# Fitting a nanobody to a HigA antidote protein

A helical glutamate stands out on our target, a bacterial addiction module antidote protein of the HigA family. The starting nanobody surrounds it with a hydrogen-bonding serine, a positively charged arginine and aromatic rings.

Target: MPKSAQQPPIHPGEILKEEFLVPYGLSANRLALAIGVAPNRITGIVNGMRGITGETAILLARAFRTTPEFWINLQAHYDLELARAQVTKERIEGAEALSRELSAA

Starting nanobody: EVKLVESGGGLVQPGGSLRLSCAASGFTSKYYWMGWYRQTPGKQRDLVADIFIVGLTDYGDSVKGRFTISRDNTKNTVYLQMNSLKPEDTAVYYCAARRFPEREDPYWGQGTQVTVSS

This is the structural model for those sequences.
Amino acid sequence: MPKSAQQPPIHPGEILKEEFLVPYGLSANRLALAIGVAPNRITGIVNGMRGITGETAILLARAFRTTPEFWINLQAHYDLELARAQVTKERIEGAEALSRELSAA
Amino acid sequence: EVKLVESGGGLVQPGGSLRLSCAASGFTSKYYWMGWYRQTPGKQRDLVADIFIVGLTDYGDSVKGRFTISRDNTKNTVYLQMNSLKPEDTAVYYCAARRFPEREDPYWGQGTQVTVSS
Repeated sequence: MPKSAQQPPIHPGEILKEEFLVPYGLSANRLALAIGVAPNRITGIVNGMRGITGETAILLARAFRTTPEFWINLQAHYDLELARAQVTKERIEGAEALSRELSAA
Repeated sequence: EVKLVESGGGLVQPGGSLRLSCAASGFTSKYYWMGWYRQTPGKQRDLVADIFIVGLTDYGDSVKGRFTISRDNTKNTVYLQMNSLKPEDTAVYYCAARRFPEREDPYWGQGTQVTVSS
């Protein structure tokens, strides 16, 4: 039985696709052209193969009237959730052991 | 039609706790912010806490560390756990929902009074 119903982390590219590209009928290639980036950057983001950088976050914010922080924070949240699934208990305990050592000093 | 149903307000002593709930229905989009704003008479509504469906959160500076927002996506419901309440937290608390702050006016709940006795 799962301990809690953890959803797989949602890549920011899925948000870009489902909430922006699809409703506007806008292709990844057309968006890339409009904001002056290589098409494979946008298709990579949409397909979950590439993260959103600060430059891309600024451009998406202007194109879609969000904040740049919306995109960057989505990316950071995804990265952290993915890492939580991957970092082993042994590595976490090692880090905590250091924390305890530093508190005793 | 978008509908927000709030519960959980009331009167509490300083240092006490309250839990607010807000259930949403009627959205056509899967991806939206829900959260809480508060207002005292004569002032603008201030952000208390906001949460996006993926779990990304934002808090007003005065409530960080004391308030926790959470979301049950199976019920489309958000909760605000309010701990260590202070008289300054006294306000009408409004549930709000929106896709993106820059693009859309929020849908608002009716508001619920939270009073922290002095």

Every complex here is modeled, and every binding outcome is a prediction rather than a measurement. Residues are numbered sequentially along each chain, not by an antibody scheme. All mutations fall in the binder's CDR loops, and each mutant is built from and compared with the current lead, the best design so far.

## Phe52Asn + Glu102Arg

Does Phe52Asn + Glu102Arg strengthen the binder's hold?

Result: No, predicted binding gets weaker.

In CDR2, Phe52 rests against the target's Ile15, Phe70 and Leu74, while CDR3's Glu102 meets target Thr67. The mutant cannot be placed reliably, but a small, polar asparagine probably suits that greasy patch poorly.

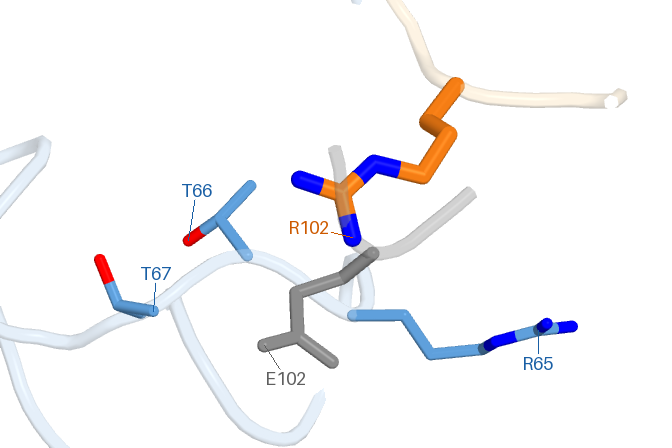
Glu102Arg is overlaid on the earlier pose, with the old side chain gray, the new one orange and target Arg65, Thr66 and Thr67 blue. These views use one predicted model apiece and draw its polar contacts as dashes; the description keeps to bonds found in a majority of the models.

## Tyr31His + Arg99His

Would Tyr31His + Arg99His be a step backward?

Result: Yes, modeled binding worsens.

CDR1's Tyr31 covers target Ile10, Ile15, Glu18 and Glu19 and hydrogen-bonds to Glu14. CDR3's Arg99 forms a salt bridge with Glu19, our opening glutamate. No dependable pose emerges, though mostly neutral histidine is unlikely to replace that charge.

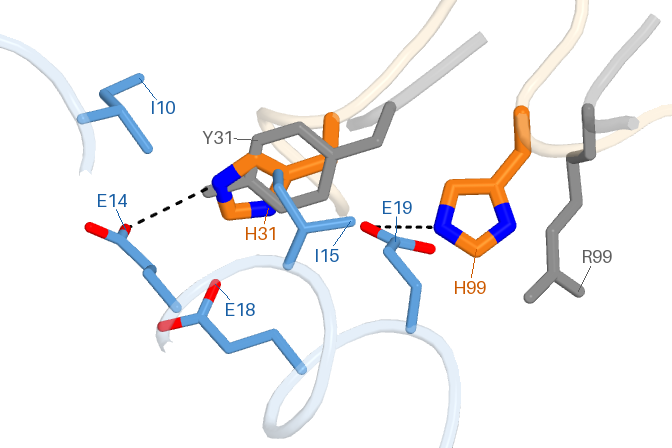
Tyr31His + Arg99His appears with target Glu14, Glu18 and Glu19.

## Ser29Ala + Lys30Pro

Will the target be bound less tightly after Ser29Ala + Lys30Pro?

Result: Yes, less tightly, by prediction.

These CDR1 mutations remove a hydroxyl that bonds to target Glu19 and a charge that pairs with Glu18. Proline may also constrain the loop, although the mutant's placement is uncertain.

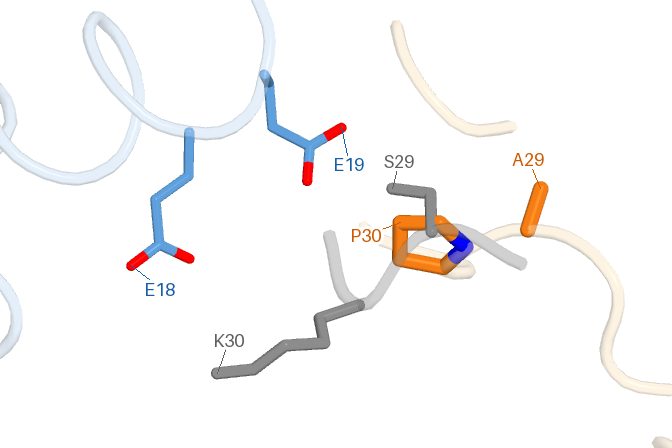
Ser29Ala + Lys30Pro is overlaid on the earlier pose beside target Glu18 and Glu19.

## Tyr31Phe + Arg99Leu

Does Tyr31Phe + Arg99Leu tighten the grip?

Result: No, the computed grip weakens.

Phenylalanine lacks the hydroxyl for target Glu14, and leucine cannot pair with Glu19's charge. Either loss could matter, and there is no trustworthy pose to inspect.

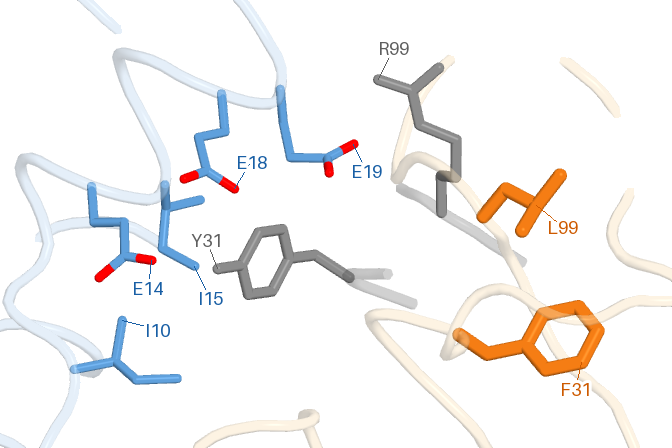
Tyr31Phe + Arg99Leu is laid onto the earlier pose near target Glu14 and Glu19.

## Leu56Ile + Arg99Gln

Would Leu56Ile + Arg99Gln set the binder back?

Result: Yes, binding is expected to worsen.

CDR2's Leu56 lies against target Asn73, and isoleucine moves its branch toward the backbone. Glutamine can hydrogen-bond but forfeits the salt bridge to target Glu19. The new contacts remain unresolved.

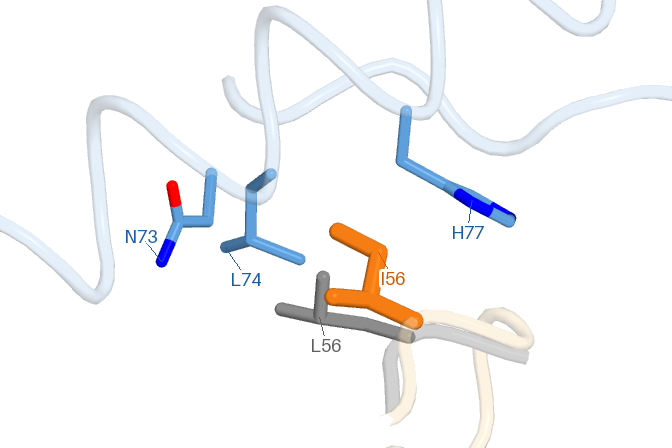
Leu56Ile is overlaid on the earlier pose by target Asn73, Leu74 and His77.

## Arg103Ser + Glu104Pro

Will Arg103Ser + Glu104Pro loosen the hold?

Result: Yes, the predicted hold is looser.

In CDR3, Arg103 hydrogen-bonds to target Tyr24 and leans on Arg65, while binder Glu104 has no lasting contact. Lost reach or a stiffened loop could be responsible, but the pose is too uncertain to tell.

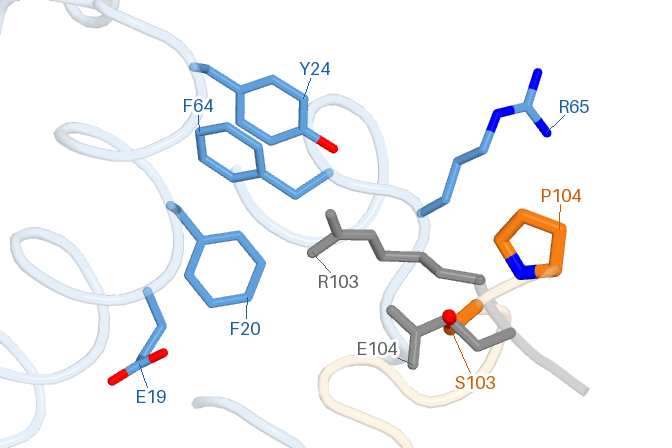
Arg103Ser + Glu104Pro is shown with target Tyr24 and Arg65.

## Tyr31Trp + Arg99Ile

Does Tyr31Trp + Arg99Ile strengthen binding?

Result: No, modeled binding weakens.

No convincing pose results. Tryptophan may crowd the target helix around Glu14 and Ile15, and isoleucine offers no charge to Glu19.

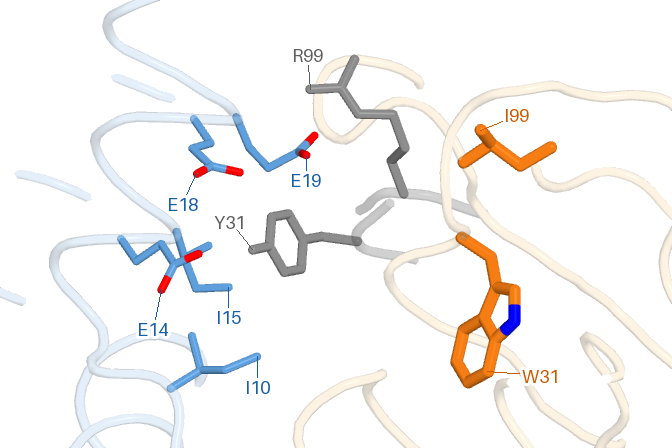
Tyr31Trp + Arg99Ile is laid onto the earlier pose beside target Glu14, Ile15 and Glu19.

## Trp33Phe + Arg103Ala

Would Trp33Phe + Arg103Ala be a step backward?

Result: Yes, predicted binding worsens.

CDR1's Trp33 only grazes target Phe70, and a smaller ring may fall short. Alanine cannot keep arginine's bond to target Tyr24. Without a reliable pose, both explanations are tentative.

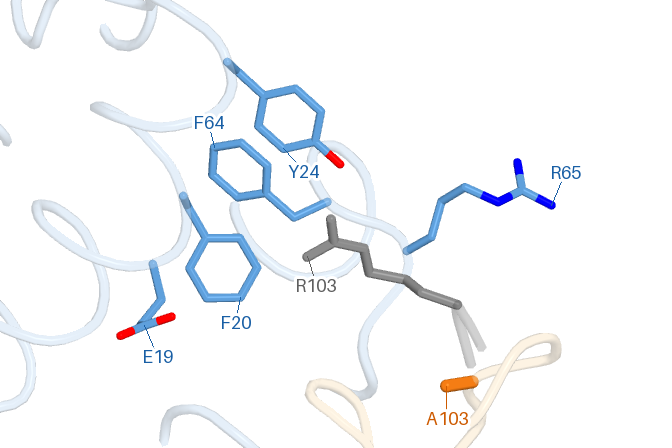
Arg103Ala appears with target Tyr24, Phe64 and Arg65.

## Phe100Leu + Arg103Ser

Will the target be held less tightly after Phe100Leu + Arg103Ser?

Result: No, more tightly in the model, so this becomes the current lead.

CDR3's Leu100 meets target Glu19, Phe20 and Phe70, as phenylalanine did. Binder Ser103 gives up target Tyr24 and only brushes Arg65, while binder Ser29 and Arg99 lose hydrogen bonds to Glu19. These contacts do not explain the gain, though leucine may fit the target's rings more comfortably.

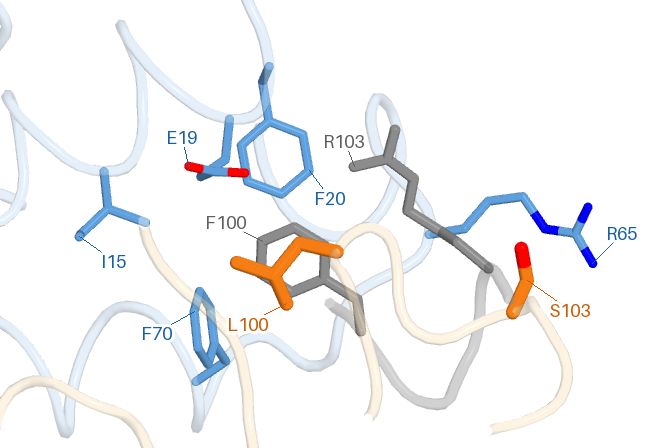
Phe100Leu + Arg103Ser is shown near target Phe20, Arg65 and Phe70, with the old binder laid onto the new pose.

## Phe52Met + Leu56Ile

Does Phe52Met + Leu56Ile improve the hold?

Result: No, predicted binding gets far weaker.

Binder Leu56 now spans target Asn73, Leu74 and His77, next to the patch under binder Phe52. Trading a flat ring for a flexible chain while reshaping its neighbor plausibly disrupts this packing, and the mutant finds no dependable pose.

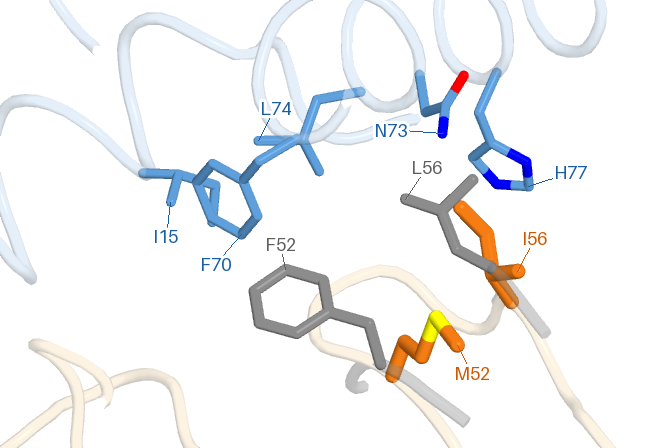
Phe52Met + Leu56Ile appears with target Ile15, Phe70, Asn73 and Leu74.

## Gly55Asp + Leu100Phe

Would Gly55Asp + Leu100Phe cost the binder ground?

Result: Yes, computed binding worsens.

CDR2's Gly55 skims target His77, whereas aspartate brings a negative charge near Glu81, probably repelling it. Binder Phe100 keeps target Phe20 and Phe70 but trades Glu19 for Thr66. The pose shifts: binder Ile53 reaches target Ile10, but Phe52 leaves target Phe70, and Val54 loses target Ile10 and its backbone bond to His77.

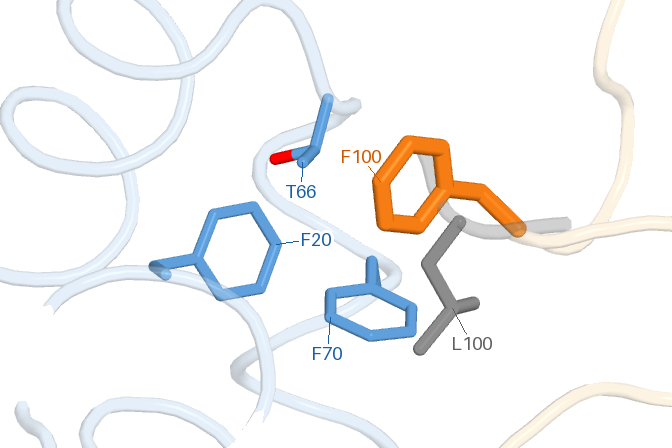
Leu100Phe is shown by target Phe20, Thr66 and Phe70, with the old binder laid onto the new pose.

## Leu56Met + Leu100Ile

Will binding be looser after Leu56Met + Leu100Ile?

Result: No, it is predicted to be tighter, and both mutations carry forward.

Met56 keeps target Asn73, Leu74 and His77 and adds Phe70, perhaps through its longer reach. Ile100 retains leucine's partners. Binder Val54 gains packing against target His77, and binder Glu102 gains target Thr67 and a backbone-to-backbone hydrogen bond with Arg65. Either mutation could drive the improvement.

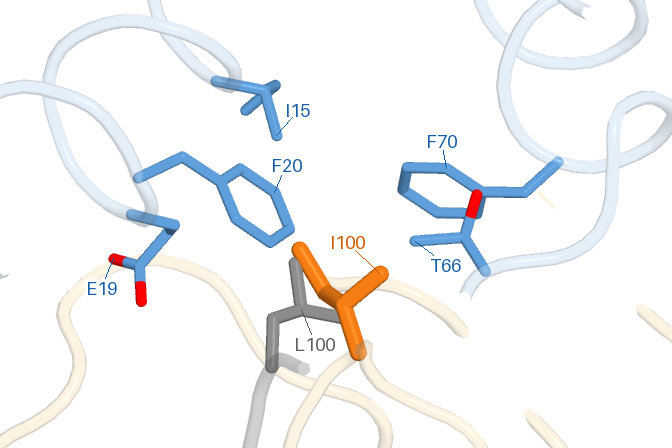
Leu100Ile appears with target Glu19, Phe20 and Phe70.

## Gly55Asn + Ile100Leu

Does Gly55Asn + Ile100Leu strengthen the grip?

Result: No, modeled binding weakens.

Asn55 adds a hydrogen bond to target Glu81, but Leu100 loses target Glu19. Binder Trp33 also leaves target Phe70, and binder Val54 stops packing against target Ile10 and His77. The new bond apparently cannot repay that lost packing.

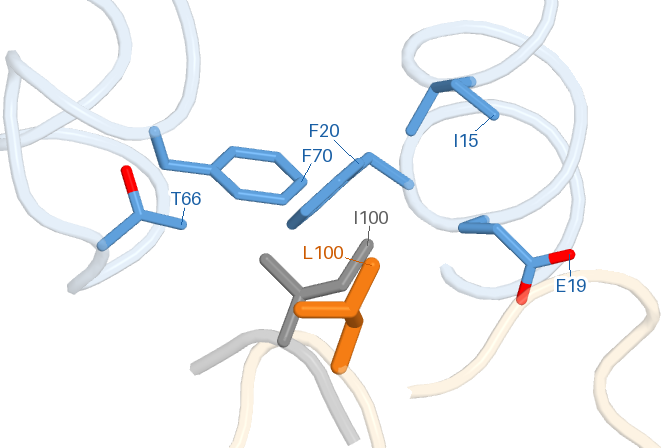
Ile100Leu is shown with target Glu19, Phe20 and Phe70.

## Ser29Arg + Trp33Leu

Would Ser29Arg + Trp33Leu be a step backward?

Result: Yes, predicted binding is far worse.

Ser29 lightly touches target Glu19, while arginine settles against Pro23 instead. Leu33 loses tryptophan's contact with target Phe70. Binder Met56 also leaves Phe70, and binder Ile100 leaves Glu19, suggesting a wider loosening.

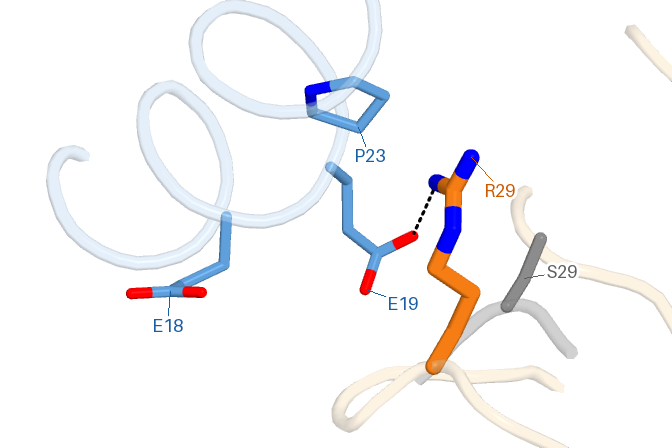
Ser29Arg appears with target Glu18, Glu19 and Pro23.

## Ser29Asn + Ile53Phe

Will the target be bound less tightly after Ser29Asn + Ile53Phe?

Result: No, more tightly by prediction, making this the current lead.

Asn29 hydrogen-bonds to target Glu19, which serine only brushed. Phe53 covers target Ile10, where isoleucine had no stable contact, and binder Pro101 picks up target Phe20. Both larger side chains may close gaps, though neither is tested alone.

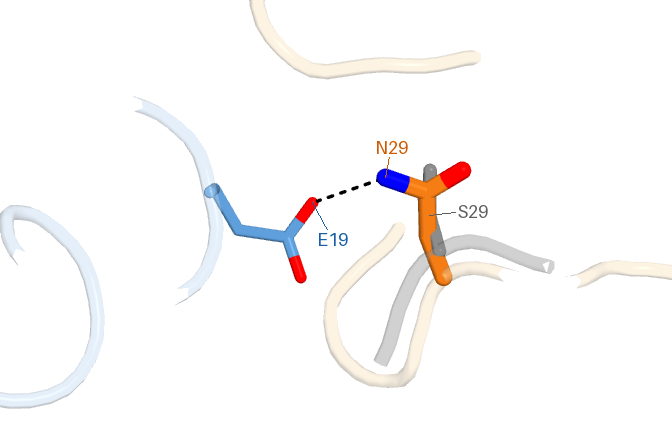
Ser29Asn is shown beside target Glu19.

## Tyr31His + Ile100Tyr

Does Tyr31His + Ile100Tyr strengthen binding?

Result: No, computed binding gets far weaker.

Both new residues hydrogen-bond to target Glu19, but His31 abandons target Ile10 and Glu14, and Tyr100 loses target Phe70. Binder Pro101 switches from target Phe20 to Phe70, and binder Glu102 loses target Arg65 and Thr66. Even a salt bridge from binder Lys30 to target Glu18 seems unable to compensate.

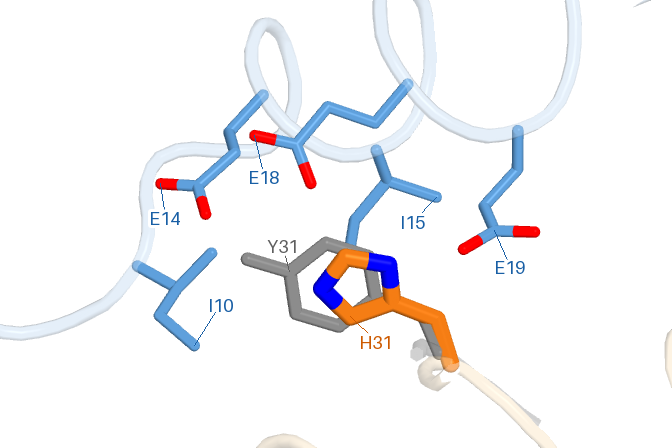
Tyr31His appears with target Ile10, Glu14 and Glu19.

## Phe53Tyr + Val54Gln

Would Phe53Tyr + Val54Gln set the binder back?

Result: Yes, binding is expected to worsen.

Tyr53 still covers target Ile10. Gln54 keeps target Ile10 and His77, including the backbone bond, but loses Leu74. Added polarity probably suits this hydrophobic surface poorly.

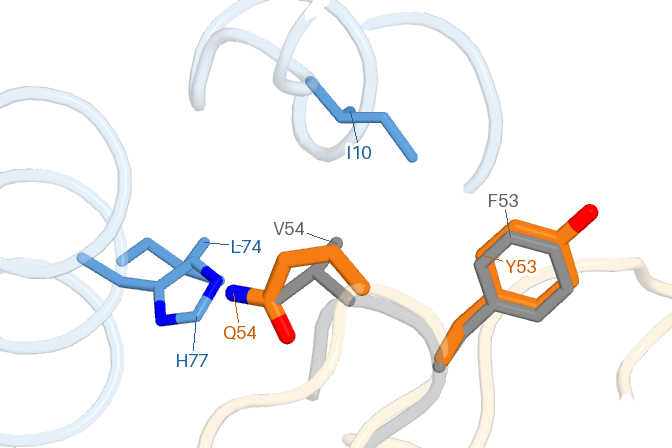
Phe53Tyr + Val54Gln is shown with target Ile10, Leu74 and His77.

## The best design

The overall best carries Ser29Asn + Ile53Phe + Leu56Met + Phe100Ile + Arg103Ser. It is predicted to bind far better than the start, with a confidently modeled interface.

Final nanobody: EVKLVESGGGLVQPGGSLRLSCAASGFTNKYYWMGWYRQTPGKQRDLVADIFFVGMTDYGDSVKGRFTISRDNTKNTVYLQMNSLKPEDTAVYYCAARRIPESEDPYWGQGTQVTVSS

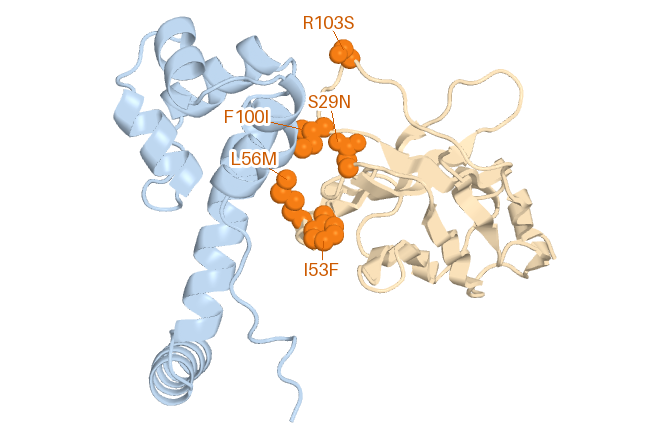
The final complex shows the target in pale blue and the binder in pale orange, with side chains changed from the start as orange spheres.

## What this target wants

The predictions favor hydrophobic packing bordered by polar partners for the target's glutamates. Because mutations come in pairs, individual preferences are inferences.

On the target's Ile10, Ile15, Phe70, Leu74 and His77, they favor the binder's aromatic Trp33, Phe52 and Phe53, compact Val54 and long, nonpolar Met56. Against target Phe20 and Phe70, an aliphatic residue at binder position 100, isoleucine in the best design, appears preferable to a ring. Nearby, binder Glu102 bonds backbone to backbone with target Arg65.

Along the acidic helix, they favor binder Tyr31, which packs broadly and bonds to target Glu14, and Asn29 as a partner for target Glu19. Binder Arg99 looks worth keeping, since every mutant replacing it fares worse.

The predictions discourage replacing binder Tyr31 or Phe52, shrinking Trp33, making Val54 polar or enlarging Gly55, particularly with an acid facing target Glu81. They also argue against trading established packing for extra hydrogen bonds.